# Nanobody edits against TusB

The target was the protein TusB.

Target sequence: MSTLHIFSKPLAYYDSTQLENIIKDTDKVLLVGDACYAAKQYMQLNDSLLLLLEDAHARAIKLSLGQTLINYDEFVALTLSTNQSITW

Starting nanobody, numbered sequentially along the chain: AVQLQASGGGFVQPGGSLRLSCAASGFTFSVQYFGWFRQAPGKEREFVSYISFIGGSTYYADSVKGRFTISRDNSKNTVYLQMNSLRAEDTATYYCAKVFYFSPSTGNPEYIYWGQGTQVTVSS

Predicted structure:
């Protein structure tokens, strides 16, 4: 039913038209690694984003109100609570 | 714009109950951490309770455990704080908040966006 989408690269690496067709309103989007630098651009695909705490802090990401940080334990819990996960 | 509107405060006698509500708008409610905080006159704001969107996890300050219950209703974009067995020391302005980072293991929130407060007064 719901999917966790995990992105590790800047949004420009991917085909944004394909992403808009695949990512559903019931899905969740998590940014890890260097994808965190593109958080503002990713907001255009999903108006609420999750960022991995350690990766966002390491990159000094400035948060917007639509964004939330999760730690590793919460990441694990999130993968268990969604029907599937896709790493892009 | 993001809004967090707390309501449901009032006067109550010791031992009484109140239910606070916090209506949230301007972001996707279902992926947010929320908390309740309170501030008595002349004191710092203090943590009361929080609720995660992941697994329904909740945390409470020791001073309110067993008396207060936080909950959320994603269909109404609303967070609640049920306060039972109220005491004079619970008198404070209660604030709901969005928490950007929250450690469920320690209950230490960071980067807090504050909503409007509601007054709770517990007095004979």
């Amino acid at each position: 039913m719901s999917t966790l989408h995990i992105f590790s690269k800047p949004l420009a690496y991917y085909d944004s038209t394909q992403l808009e067709n695949i990512i559903k309103d019931t899905d969740k989007v998590l940014l890890v690694g260097d994808a965190c630098y593109a958080a503002k651009q990713y907001m255009q695909l999903n108006d609420s984003l999750l960022l991995l705490l350690e990766d966002a802090h390491a990159r000094a990401i400035k948060l917007s109100l639509g964004q939330t940080l999760i730690n590793y334990d919460e990441f694990v819990a999130l993968t268990l609570s969604t029907n599937q996960s896709i790493t892009w | 714009a993001v809004q967090l509107q707390a309501s449901g405060g009032g006067f109550v006698q010791p031992g009484g109950s109140l239910r606070l509500s916090c209506a949230a708008s301007g972001f996707t409610f279902s992926v947010q951490y929320f908390g309740w905080f309170r501030q008595a006159p002349g004191k710092e704001r203090e943590f009361v309770s929080y609720i995660s969107f992941i697994g329904g996890s909740t945390y409470y300050a020791d001073s309110v455990k067993g008396r207060f219950t936080i909950s959320r209703d994603n269909s109404k974009n609303t967070v609640y704080l049920q306060m039972n067995s109220l005491r004079a020391e619970d008198t404070a302005t209660y604030y709901c908040a969005k928490v950007f980072y929250f450690s469920p293991s320690t209950g230490n929130p960071e980067y807090i966006y504050w909503g409007q407060g509601t007054q709770v007064t517990v007095s004979s």

All structures and binding effects here were computed, and none was checked by experiment.

## Candidate 1

Changing the binder's phenylalanine 102 to arginine, in CDR3, was predicted to weaken binding greatly. Phe102 had only grazed target Glu74, and the variant could not be placed reliably on TusB. So slight a contact did not explain the loss, but a nearby acid was evidently not enough to favor arginine.

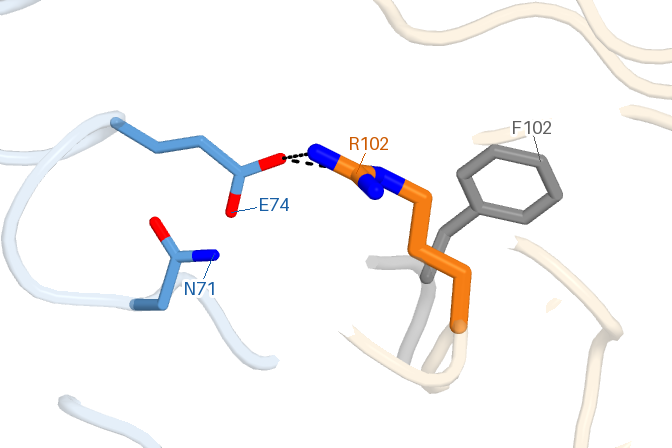
Phenylalanine 102 (gray) to arginine (orange), with target Asn71 and Glu74 in blue. These views use one predicted model apiece and draw its polar contacts as dashes; the discussion ignores those that don't recur across predictions.

## Candidate 2

The CDR3 edit proline 104 to serine left predicted binding about the same. Pro104 had brushed target Asn71, whereas serine made no lasting contact, and binder Thr28 lost its hydrogen bond to target Asp47. Proline's rigid ring appeared dispensable, but the starting design remained the current lead.

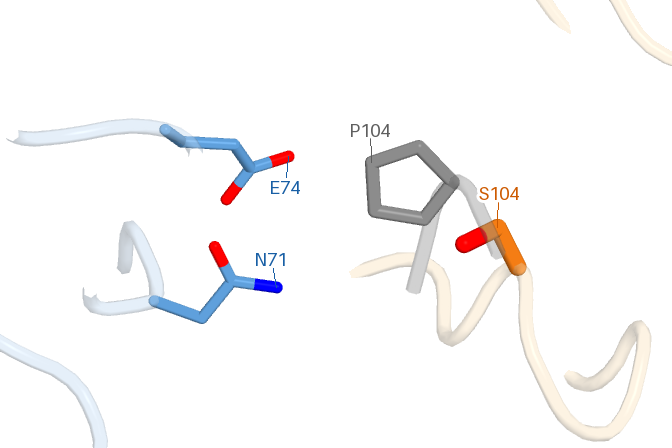
Proline 104 to serine, with target Asn71 and Glu74.

## Candidate 3

With phenylalanine 100 changed to isoleucine in CDR3, the nanobody was predicted to bind worse. Phe100 had rested against target Leu63, Ser64, Leu65 and Gln67 and shared a backbone hydrogen bond with target Leu69. The variant gave no dependable complex; a shorter, branched side chain may have covered this stretch less well than a flat ring.

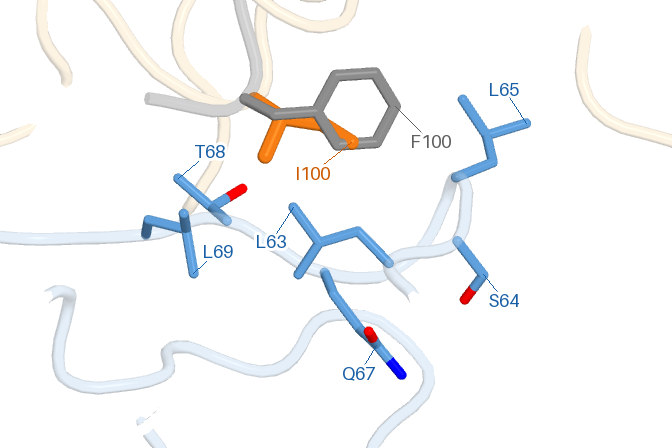
Phenylalanine 100 to isoleucine, with target Leu63, Ser64, Leu65 and Gln67 through Leu69.

## Candidate 4

Two CDR3 edits, phenylalanine 102 to tryptophan and tyrosine 113 to valine, were together predicted to weaken binding. Binder Phe102 had scarcely reached target Glu74, while binder Tyr113 had leaned on target Leu65. Valine may have been too short to cover that leucine, but the variant's placement was uncertain and neither edit could be blamed alone.

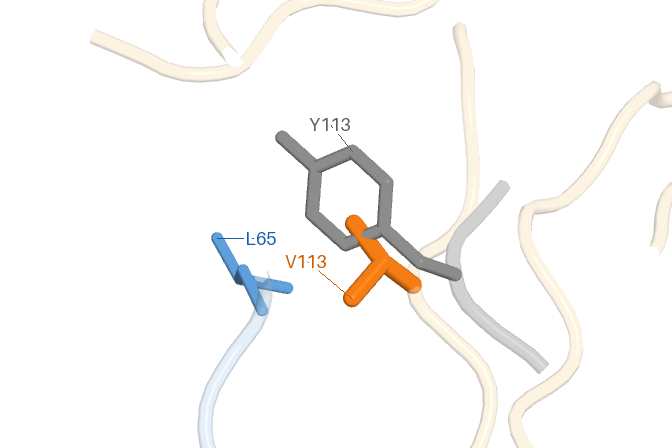
Tyrosine 113 to valine, with target Leu65.

## Candidate 5

Editing phenylalanine 100 to tyrosine made no appreciable difference to predicted binding, and the current lead stood. Tyrosine kept all of this CDR3 position's contacts and added a hydrogen bond to the backbone of target Leu65, while binder Thr28 lost its bond to target Asp47. Keeping the aromatic ring seemed to matter more than adding a hydroxyl.

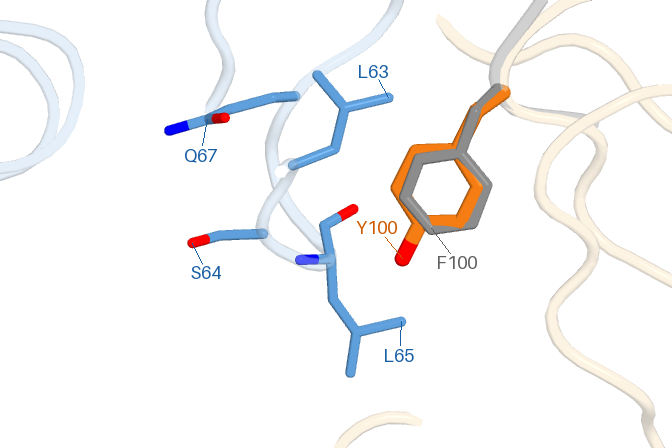
Phenylalanine 100 to tyrosine, with target Leu63, Ser64, Leu65 and Gln67.

## Candidate 6

This candidate combined glutamine 32 to leucine in CDR1 with tyrosine 101 to phenylalanine in CDR3, and was predicted to bind far worse. Binder Gln32 had hydrogen-bonded to target Thr68, and binder Tyr101 had lain against target Leu53 and Leu69. Both edits removed polar groups, but no trustworthy complex emerged and their effects could not be separated.

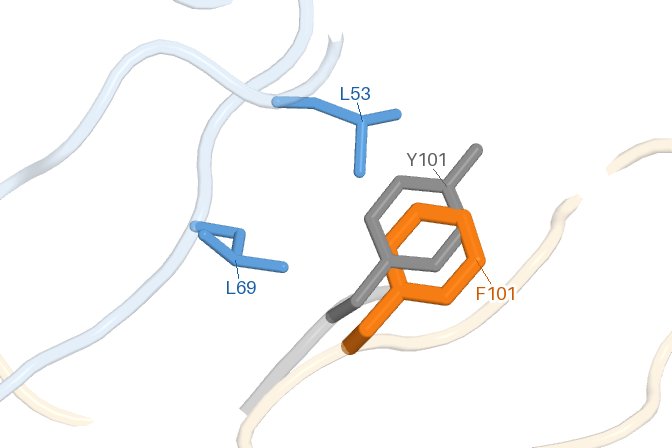
Tyrosine 101 to phenylalanine, with target Leu53 and Leu69.

## Candidate 7

Predicted binding weakened when CDR3 phenylalanine 102 was changed to tyrosine. The original ring had only skimmed target Glu74, and the variant's position on TusB was unresolved. The contacts did not reveal why even one added hydroxyl was unfavorable.

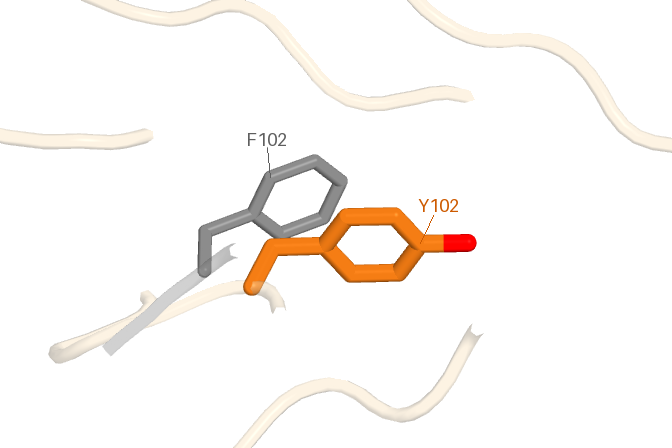
Phenylalanine 102 to tyrosine, with no target residue near enough to draw.

## Candidate 8

In CDR2, isoleucine 54 to lysine was predicted to weaken binding sharply. Ile54 had sat against Glu74 and Ala77 on a target helix, and the variant had no reliable bound arrangement. Although lysine can pair with glutamate, this spot probably needed nonpolar packing more than a complementary charge.

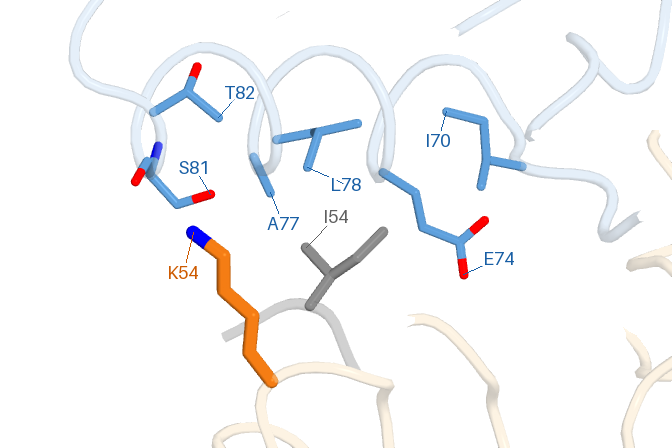
Isoleucine 54 to lysine, overlaid on the earlier design's pose, with target residues including Ile70, Glu74, Ala77 and Leu78.

## Candidate 9

The CDR1 edit tyrosine 33 to histidine was predicted to strengthen binding, and this candidate became the current lead. Histidine preserved the packing against target Thr68 and the hydrogen bond to the target's Leu69 backbone, but gave up tyrosine's bond to target Glu74. Binder Phe53 and Ile54 both gained contact with target Ile70, suggesting that the smaller ring let CDR2 settle closer.

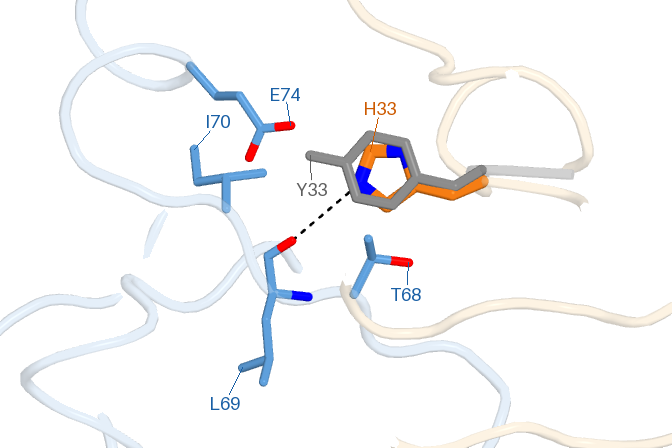
Tyrosine 33 to histidine, with target Thr68, Leu69, Ile70 and Glu74.

## Candidate 10

Valine 99 to leucine and tyrosine 111 to glutamate, both in CDR3, gave a candidate predicted to bind better, and both were carried forward. Neither side chain at 99 touched the target steadily. In the current lead, binder Tyr111 had rested on target Leu69; glutamate only grazed target Leu63.

Elsewhere, binder Lys98 gained a hydrogen bond to the target's Leu65 backbone and binder Glu110 gained one to target His57, while binder Phe100 left target Gln67. The benefit may have come from a loop adjustment, though this candidate could not assign it to either edit.

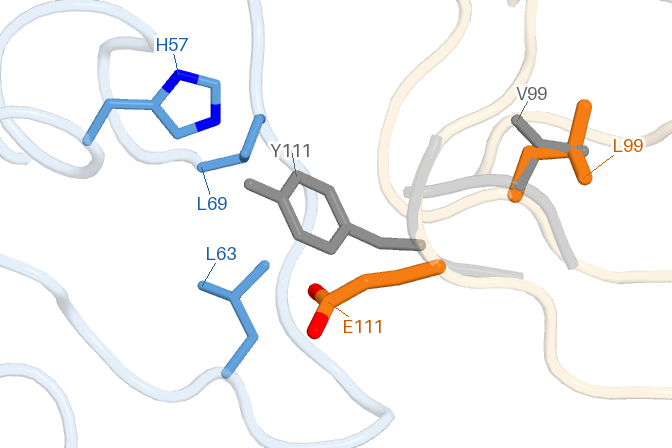
Tyrosine 111 to glutamate and valine 99 to leucine, with target His57, Leu63 and Leu69.

## Candidate 11

Changing CDR2 phenylalanine 53 to arginine was predicted to make binding much worse. The ring had covered target Leu50 and Ile70, and the variant could not be positioned with confidence. A charged group was probably a poor partner for these hydrocarbon side chains.

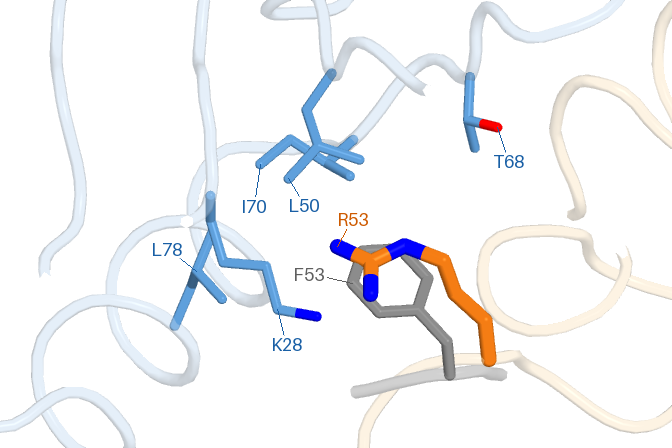
Phenylalanine 53 to arginine, with target Lys28, Leu50, Thr68, Ile70 and Leu78.

## Candidate 12

The candidate carrying isoleucine 54 to glycine was predicted to bind worse. In the current lead, this CDR2 isoleucine had pressed against target Ile70 and Glu74, whereas glycine held no steady contact. As with lysine, the likely cost was lost nonpolar packing.

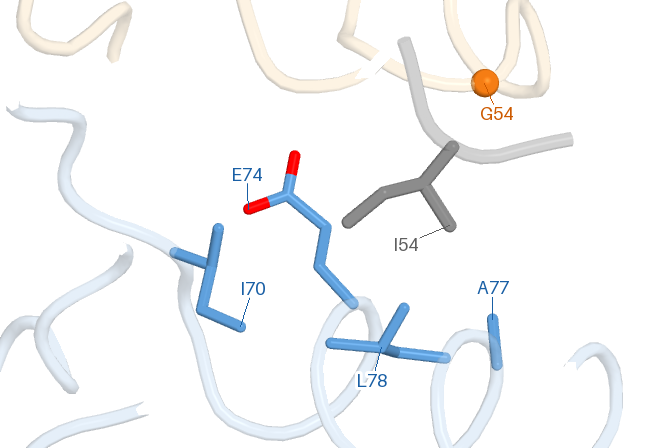
Isoleucine 54 to glycine, with target Ile70, Glu74, Ala77 and Leu78.

## Candidate 13

Tyrosine 101 to isoleucine, in CDR3, was predicted to weaken binding. Isoleucine still met target Leu53 and Leu69 but lost tyrosine's packing and hydrogen bond with target Asn71. Binder His33 traded its bond to the target's Leu69 backbone for one to Glu74, and binder Phe100 and Glu110 lost target Ser64 and His57, respectively. Hydrophobicity alone apparently could not replace tyrosine's reach and polar tip.

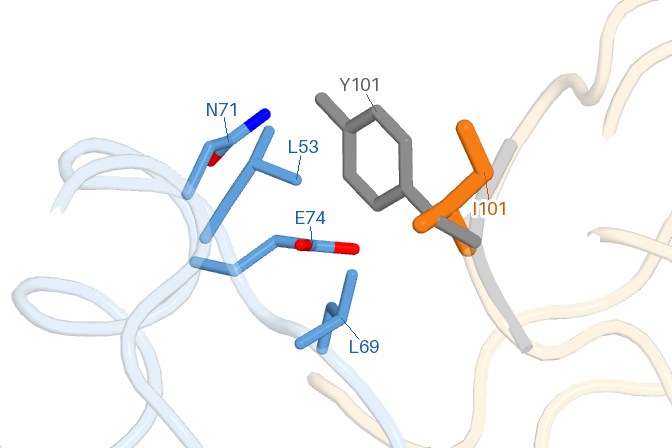
Tyrosine 101 to isoleucine, with target Leu53, Leu69, Asn71 and Glu74.

## Candidate 14

After the CDR3 edit phenylalanine 100 to glutamate, predicted binding was weaker. Glutamate kept the backbone bond to target Leu69 and lay against target Leu63 and Leu69, but lost Ser64 and Leu65. Binder Phe53 and Ile54 gained target Leu78, while Ile54 left target Glu74. Alongside the isoleucine and tyrosine results, this suggested that the target loop preferred an aromatic face.

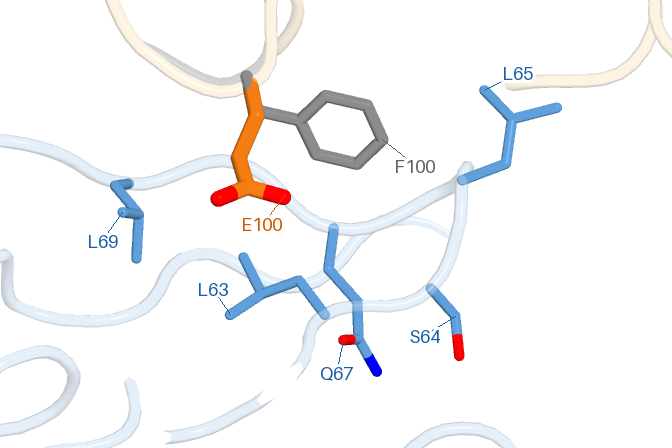
Phenylalanine 100 to glutamate, with target Leu63, Ser64, Leu65, Gln67 and Leu69.

## Candidate 15

With phenylalanine 53 changed to leucine in CDR2, the nanobody was predicted to bind better and became the current lead. The new leucine kept contact with target Ile70 but not Leu50, which binder Val31 picked up, and binder Ile54 gained target Leu78. A smaller side chain that, unlike arginine, stayed nonpolar may have let its neighbors fit more closely.

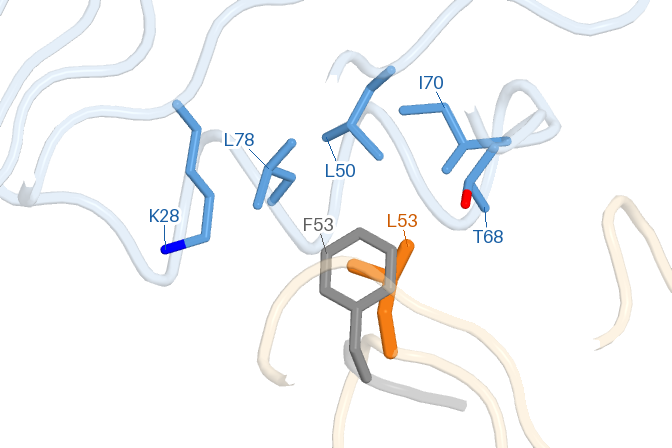
Phenylalanine 53 to leucine, with target Lys28, Leu50, Thr68, Ile70 and Leu78.

## Candidate 16

Reverting CDR3 leucine 99 to valine was predicted to weaken binding, so leucine stayed. Both residues merely brushed target Thr68, but with valine, binder Tyr101 lost its packing and hydrogen bond with target Asn71 and gained contact with target His57. This isolated a contribution from Leu99, probably an indirect one through the shape of the loop.

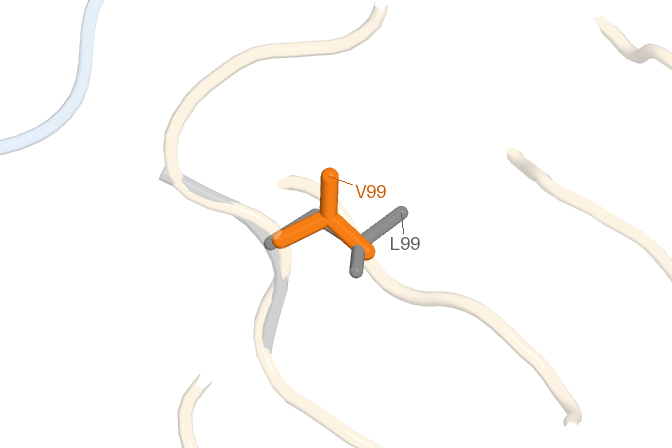
Leucine 99 to valine, with no target residue close enough to show.

## Candidate 17

Glutamine 32 to serine, in CDR1, was predicted to weaken binding greatly. Glutamine's hydrogen bond to target Thr68 gave way to a marginal contact, although binder Thr28 gained packing against target Ser48. Serine, while polar, was probably too short to make the bond.

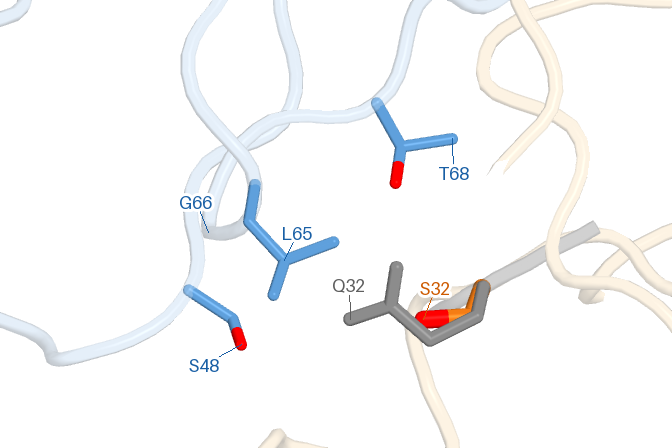
Glutamine 32 to serine, with target Ser48, Leu65, Gly66 and Thr68.

## The resulting design and what the predictions favored

Candidate 15 was the best overall and was predicted to bind far better than the starting nanobody. It carried tyrosine 33 to histidine, phenylalanine 53 to leucine, valine 99 to leucine and tyrosine 111 to glutamate.

Final sequence: AVQLQASGGGFVQPGGSLRLSCAASGFTFSVQHFGWFRQAPGKEREFVSYISLIGGSTYYADSVKGRFTISRDNSKNTVYLQMNSLRAEDTATYYCAKLFYFSPSTGNPEEIYWGQGTQVTVSS

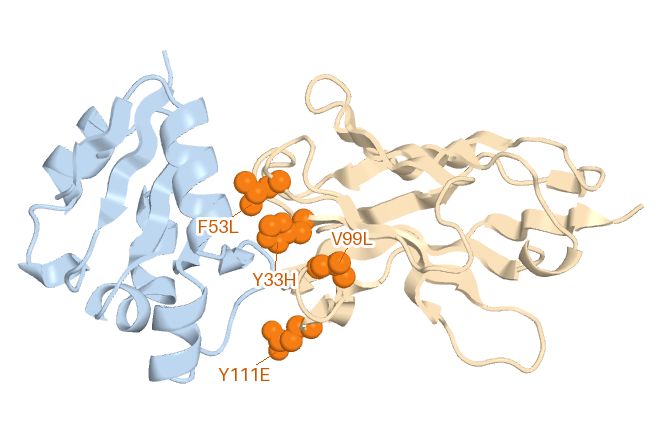
The final complex, with TusB in pale blue, the nanobody in pale orange and side chains that differ from the start as orange spheres.

The predictions favored hydrogen bonds along the target's Gln67 to Leu69 strand, flanked by nonpolar packing. Binder Val31, Gln32, His33, Lys98 and Phe100 supplied those bonds, with glutamine preferred over serine at 32 and histidine over tyrosine at 33. Further bonds joined binder Thr28 to target Asp47 and Ser48, binder Tyr50 to target Glu74, and binder Glu110 to target His57.

In CDR3, the models favored an aromatic ring at 100 against the target's Leu63 to Leu65 loop, tyrosine at 101 to reach target Asn71, and leucine at 99 and phenylalanine at 102 despite their scant contacts. In CDR2, they favored aliphatic side chains at 53 and 54, facing target Ile70, Ala77 and Leu78. They argued against positive charges at binder positions 53, 54 and 102, glycine at 54, glutamate at 100, and isoleucine in place of the rings at 100 and 101.